# Designing a minibinder against a bacterial DUF192 domain-containing protein

Target sequence: MKHLPLLLLPLLAACSPTAPKAEKSSTPATQQAALLPLAIHTAKGTHRFAVETAVTERQQEQGLMFRKAIAADGGMLFPMNPPRTASFWMKNTLIPLDMLFIRTDGSIAFIAANTQPYSREPVSAGVPVTAVLELRGGRAAELGIAEGDRVSWGKCADPAGKSRPGLDFCPPQAR

Starting binder, 68 residues: GELLLIVGESDDDFDLDKFKKDFGVEDAKVKTIKRKDENGKEFNYTILHLKDVDDETRDRILEKFAIQ

Predicted starting complex, target first:
């Protein structure tokens, strides 16, 4: 269903004074992460990540804009429901990213490595994907992650973890 | 400059007339291309093509269609 692939008008200027909010006192940092376990299976072994998720259109429009750093085992997953071809760009993105485009069978179709900060050139795999994973730039090369490697997330990456509806992805092992 | 952008998986997913009106471009064209994946399964995508678009309009288009 494609009503509108909304390009949000990014109103980041308001820099809302997220007023260091009243609620901050009761919430330990661990709960603010809301991170999704994710595993990438490579020829060199399995590499595990804890990633943010951008599920809503607004979250996907924000993405990793203005981030000054990303943890070595962090990143952001952008699910495509339903799977589709998708175009990404680096506008307002301050650091290089690796963009991993993931097919419905869980294999990586394309890695756009070390994308240029601030670039307004669209990036796409040219094939339908079930998700895109963004890691800090260079991370795929550091770990030997390559096109064809398999990705899983949620309970398939961490069976002891809590299920999050719509965020478990267990691609088939063989075709 | 030139813009090529994947905007959907079929012509039905993309309203070219509304797009032309919203962005003030008359020479925009779309074409749906059939391809096969590595397993031989067919899929489609629709490419928007503008031969020449100024930078401001290009940004407005990408703000609508690109993901961060």
């Amino acid at each position: 269903m494609k009503h509108l692939p909304l390009l949000l008008l990014p109103l980041l200027a308001a820099c809302s004074p997220t007023a260091p909010k009243a609620e901050k006192s009761s919430t330990p940092a661990t709960q603010q992460a809301a991170l999704l376990p994710l595993a990438i299976h490579t020829a060199k072994g399995t590499h595990r990540f804890a990633v943010e998720t951008a599920v809503t259109e607004r979250q996907q429009e924000q993405g990793l804009m203005f981030r000054k750093a990303i943890a070595a085992d962090g990143g952001m997953l952008f699910p495509m429901n339903p799977p589709r071809t998708a175009s990404f760009w680096m506008k307002n993105t301050l650091i290089p990213l690796d963009m991993l485009f993931i097919r419905t069978d869980g294999s990586i179709a394309f890695i756009a490595a070390n994308t240029q900060p601030y670039s307004r050139e669209p990036v796409s795999a040219g094939v339908p994907v079930t998700a895109v994973l963004e890691l800090r730039g260079g991370r795929a090369a550091e770990l030997g992650i390559a096109e064809g490697d398999r990705v899983s997330w949620g309970k398939c990456a961490d069976p002891a973890g809590k299920s999050r509806p719509g965020l478990d992805f267990c691609p088939p092992q063989a075709r | 400059g030139e813009l090529l952008l994947i905007v959907g998986e079929s012509d039905d997913d993309f309203d070219l007339d509304k797009f032309k009106k919203d962005f003030g471009v008359e020479d925009a064209k779309v074409k749906t291309i059939k391809r096969k994946d590595e397993n031989g399964k067919e899929f489609n995508y629709t490419i928007l093509h503008l031969k020449d678009v100024d930078d401001e309009t290009r940004d407005r288009i990408l703000e609508k269609f690109a993901i961060q």

The site on this DUF192 protein consists mostly of loops, including target residues R84 to K91 and R120 to P128, with a helical patch around Q60. Every structure and every effect on binding here is computed rather than measured. Each step mutates the working design, the best binder so far.

## Step 1: I67H

Binder I67 lies in a loop, its contacts unknown because the starting design has no reliable pose. What happens to binding if we go with I67H?

Prediction: Binding gets weaker. This more polar variant cannot be placed reliably either, so contacts offer no explanation.

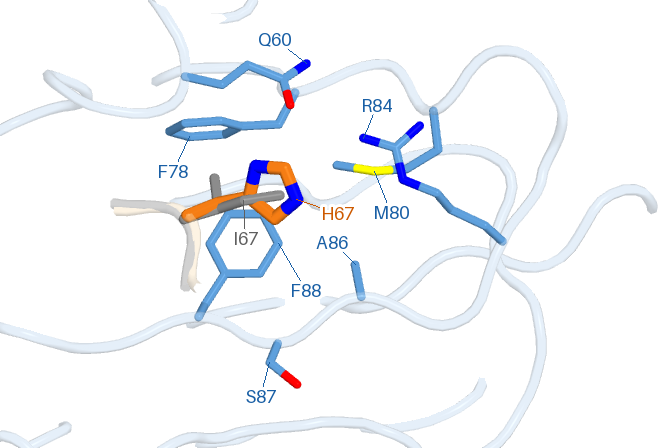
I67H, with the old side chain gray, the new one orange, and target residues including F78, M80 and F88 blue. These views use one predicted model apiece and draw its polar contacts as dashes; the text counts only contacts that most of the models share.

## Step 2: F43H

Binder F43, in strand 3, also has no assignable partners. If we make F43H, do we lose affinity?

Prediction: Yes, modelled affinity falls. The pose remains uncertain, as does the cause.

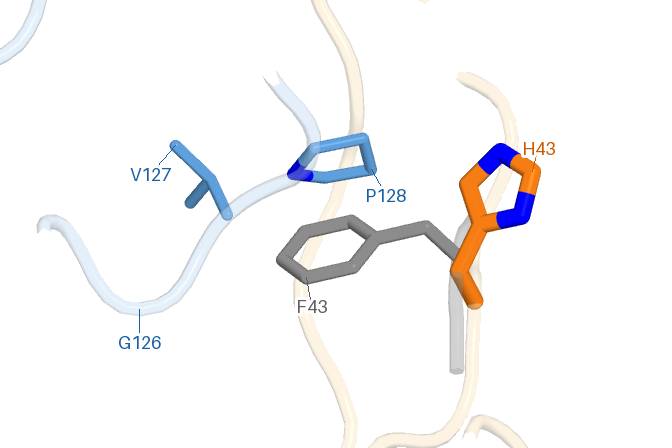
F43H with target G126, V127 and P128.

## Step 3: E9D

Binder E9 is a loop residue with unresolved contacts. Does E9D outperform the working design at binding?

Prediction: Yes, by a large computed margin, and E9D is carried forward. D9 rests against target R84 and T85, hydrogen bonding to T85's backbone and side chain. The shorter acid probably holds its carboxylate at a better distance for this loop.

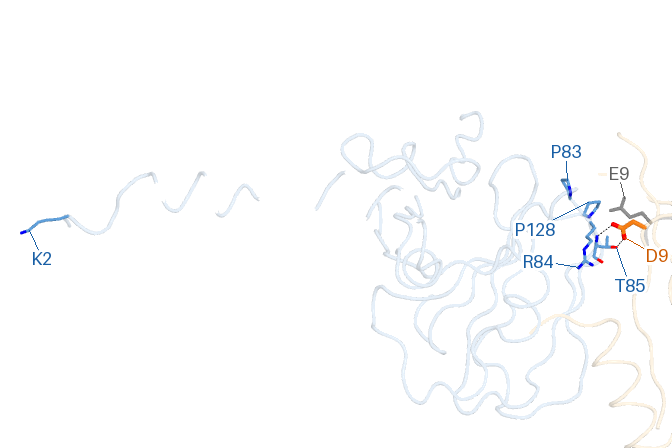
E9D with target P83, R84 and T85.

## Step 4: F65I

Binder F65, in helix 2, only grazes target S87. Is the interaction likely to be reinforced by F65I?

Prediction: No, it is likely to be severely undermined. No dependable pose remains. So slight a contact hardly explains this; perhaps the ring supports the binder's own fold.

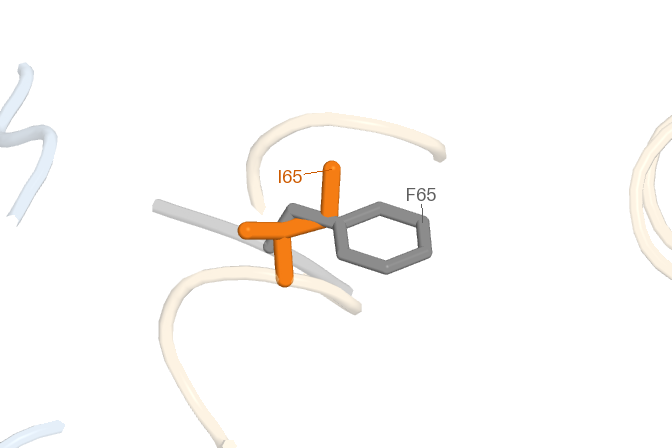
F65I, overlaid on the earlier design's pose.

## Step 5: L5I+E63D

Binder L5 (strand 1) touches target P122, while E63 (helix 2) meets target W89 and forms a salt bridge with K91. True or false: L5I+E63D would cost some binding.

Prediction: True, some binding is expected to be lost. D63 keeps both partners, while I5 trades P122 for target S87. That shift may be responsible, but neither mutation is tested alone.

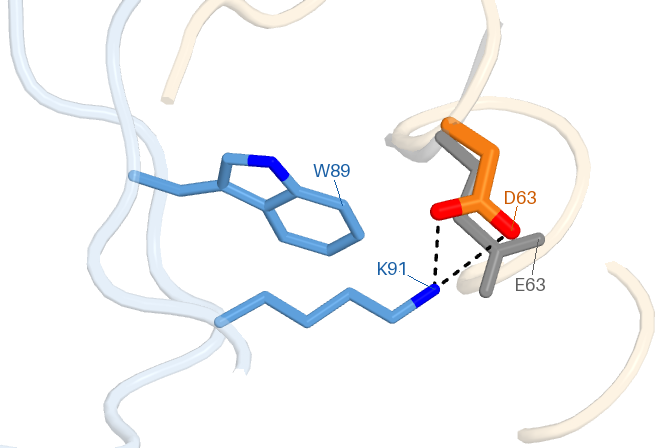
E63D with target W89 and K91.

## Step 6: D55Y+R58F

In binder helix 2, D55 has no consistent partner, while R58 hydrogen bonds to target R120's backbone and pairs with E121. Is D55Y+R58F predicted to strengthen or weaken binding?

Prediction: It is predicted to weaken it greatly, leaving the pose uncertain. Phenylalanine can make neither of arginine's polar links, a plausible cause, though D55Y may contribute.

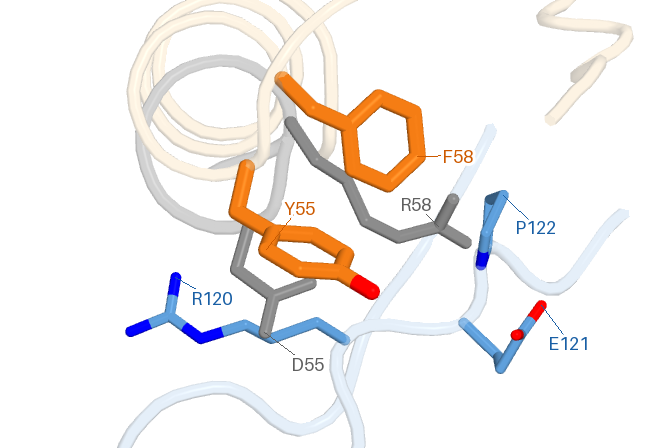
D55Y+R58F with target R120, E121 and P122.

## Step 7: Y45L+E63D

Binder Y45 (strand 3) lies against target T85, and E63 contacts target W89 and K91. What happens to binding with Y45L+E63D?

Prediction: It improves in the model, and both mutations are kept. L45 still touches T85, and D63 retains only the K91 salt bridge. Binder R58 and D59 gain packing against target R120 and W89, respectively. Helix 2 may sit more snugly, though the credit belongs to the pair.

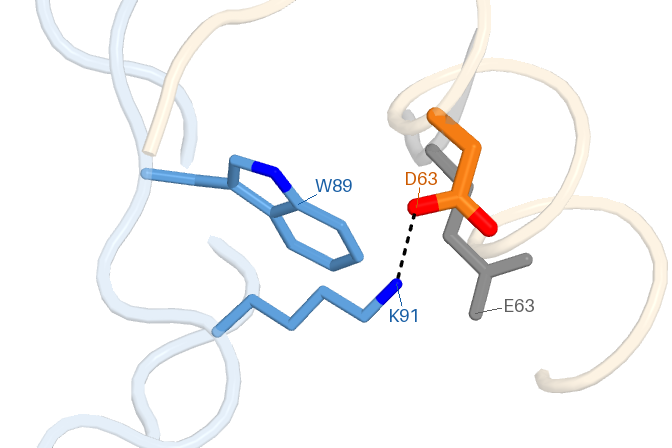
E63D with target W89 and K91.

## Step 8: L4E+I6M

In binder strand 1, L4 brushes target P122, and I6's backbone hydrogen bonds to target S87. If we make L4E+I6M, do we lose affinity?

Prediction: No, computed affinity is about the same, and the working design stands. E4 stays marginal. M6 keeps the hydrogen bond and adds contact with target T85, S124 and G126, without evident net benefit.

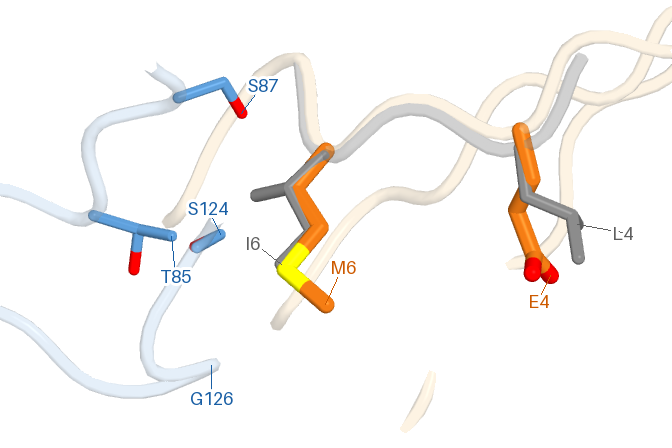
L4E+I6M with target T85, S87, S124 and G126.

## Step 9: I6V+L45Y

Binder I6 bonds to target S87, and L45 touches target T85. Does I6V+L45Y outperform the working design?

Prediction: No, it underperforms badly. V6 touches target T85 and S124 but loses the S87 bond, Y45 meets G126 instead of T85, and the helix packing gained in step 7 disappears. Either mutation could be unseating the binder.

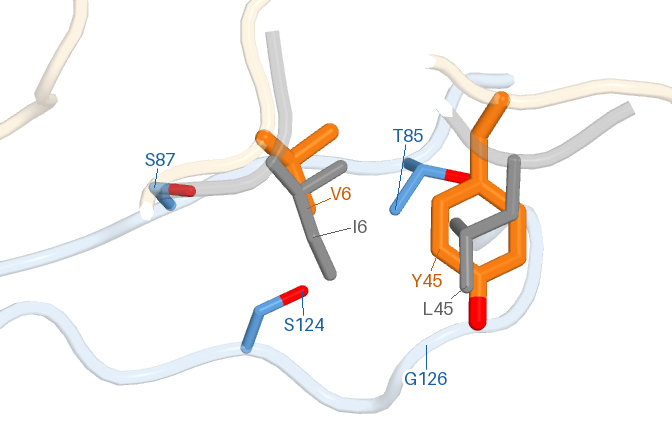
I6V+L45Y with target T85, S87, S124 and G126.

## Step 10: F43T+A66T

Binder F43 now rests on target V127 and P128, and loop residue A66 on target S87 and W89. Is F43T+A66T likely to reinforce the interaction?

Prediction: No, it is likely to undermine it sharply, with no reliable pose left. Threonine may be too small and polar to replace the ring, too bulky to replace alanine, or both.

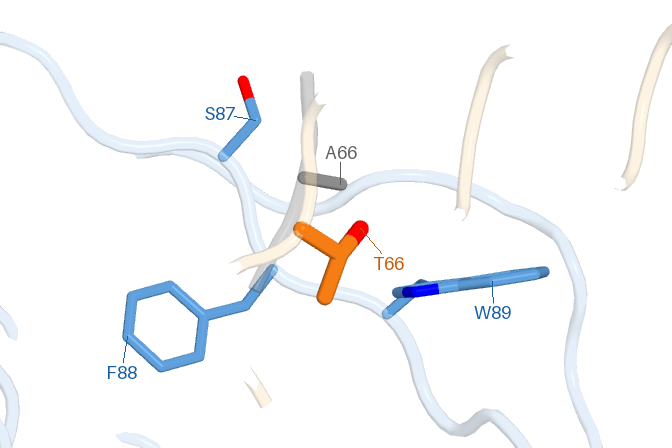
A66T, overlaid on the earlier design's pose, with target S87, F88 and W89.

## Step 11: D59I+Q68H

Binder D59 (helix 2) touches target W89 and forms a salt bridge with R120. The binder's terminal Q68 touches W89 and shares a backbone hydrogen bond with target Q60. True or false: D59I+Q68H would cost some binding.

Prediction: False; modelled binding improves, and both mutations are carried forward. H68 hydrogen bonds to target E61's backbone and nestles against E61, M65, W89 and K91. I59 still touches W89 and R120, but binder positions 55 and 59 lose salt bridges to R120, and D9 loses its bond to T85's side chain. Histidine's broader contact may outweigh these losses.

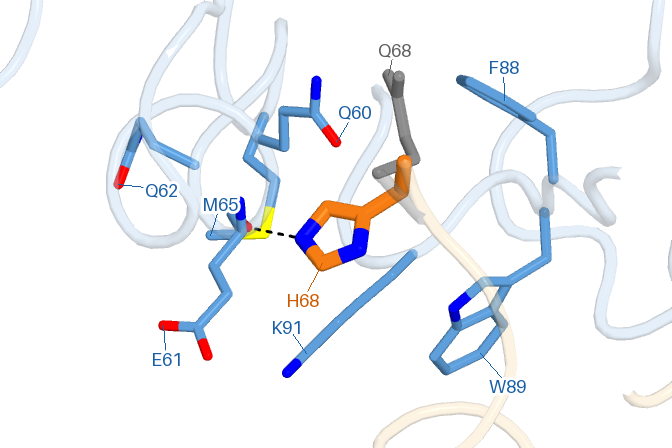
Q68H with target Q60, E61, M65, W89 and K91.

## Step 12: R35Y+L62E

Binder R35 (strand 2) hydrogen bonds to target G126's backbone, and L62 (helix 2) sits against target W89, R120 and P122. Is R35Y+L62E predicted to strengthen or weaken binding?

Prediction: It is predicted to weaken it drastically, and the pose becomes unreliable. Burying a charge at position 62 is probably costly, though losing arginine's hydrogen bond could also matter.

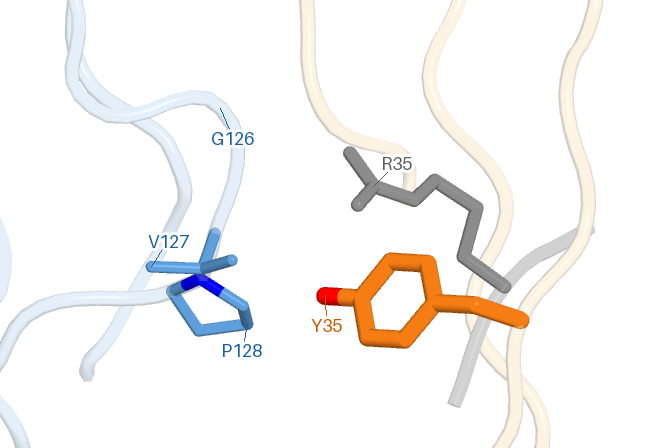
R35Y, overlaid on the earlier design's pose, with target G126, V127 and P128.

## Step 13: I6F+D9E

Binder I6 bonds to target S87, while D9 touches target R84 and bonds to T85's backbone. What happens to binding if we go with I6F+D9E?

Prediction: Computed binding gets much weaker. F6 reaches target T85, S124 and G126 but loses the S87 bond; E9 keeps its bond but leaves R84. Step 3 makes the longer acid a suspect, without clearing I6F.

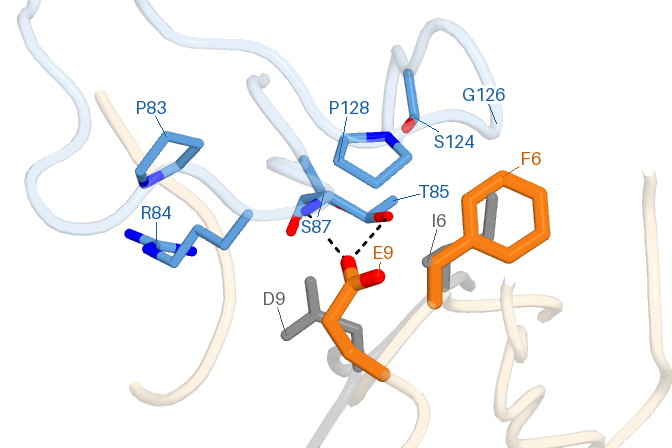
I6F+D9E with target R84, T85, S87, S124 and G126.

## Step 14: I59D

Binder I59 lies against target W89 and R120. If we make I59D, do we lose affinity?

Prediction: No, expected affinity is roughly unchanged, so I59 stays. Binder D55 and D59 regain their R120 salt bridges, and D9 its bond to T85's side chain. Since this reversal matters so little, Q68H probably drives the gain in step 11.

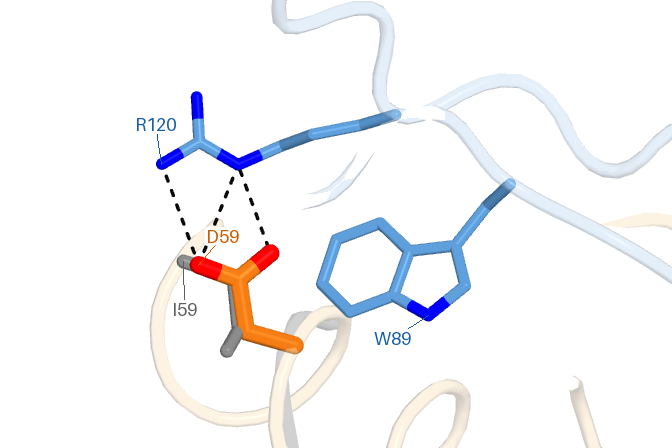
I59D with target W89 and R120.

## Step 15: L4K

Binder L4 makes only glancing contact with target P122. Does L4K outperform the working design?

Prediction: No, they perform alike, and L4 stays. K4 is just as peripheral, which probably explains the tolerance. Binder R35 loses its bond to target G126 at no apparent cost.

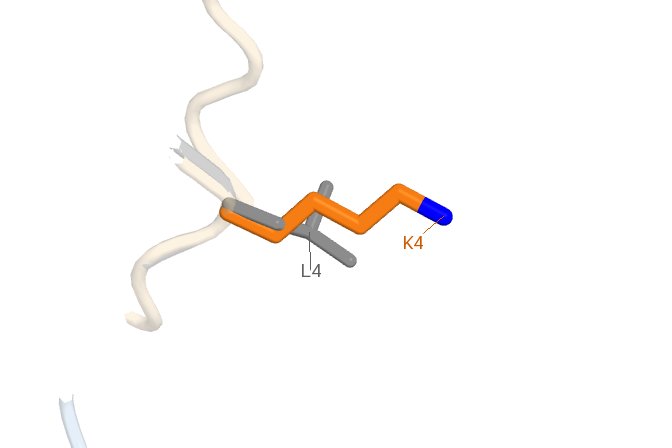
A close-up of L4K.

## The final design and what this target wants

The best design comes from step 11 and carries E9D+Y45L+D59I+E63D+Q68H. It has a confidently modelled interface and is predicted to bind far better than the start.

Final sequence: GELLLIVGDSDDDFDLDKFKKDFGVEDAKVKTIKRKDENGKEFNLTILHLKDVDDETRIRILDKFAIH

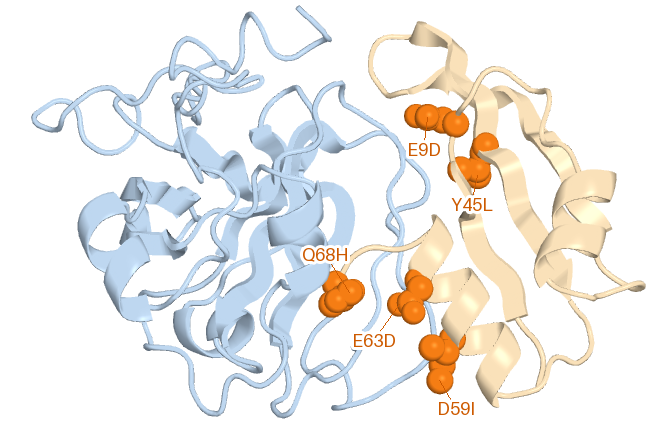
The final complex, with the target pale blue, the binder pale orange and side chains that differ from the start as orange spheres.

The predictions favor a short acid at binder position 9, beside target R84 and T85, and histidine at 68, among target E61, M65, W89 and K91. L45 and D63 are favored as a pair.

They also favor keeping the binder's nonpolar contacts: F43 on target V127 and P128, L62 and A66 on W89, and I67 on F78, M80 and F88. Polar links accompany these, from binder R58 to target R120 and E121, and from the backbones of binder I6 and I67 to target S87.

Binder position 4 tolerates charge, and 59 accepts isoleucine or aspartate. The predictions argue against histidine at 43 or 67, isoleucine at 65 and glutamate at 9. Less certainly, since the evidence comes from paired mutations, they discourage removing R58, putting a charge at 62, or giving up position 6's backbone hydrogen bond for extra packing.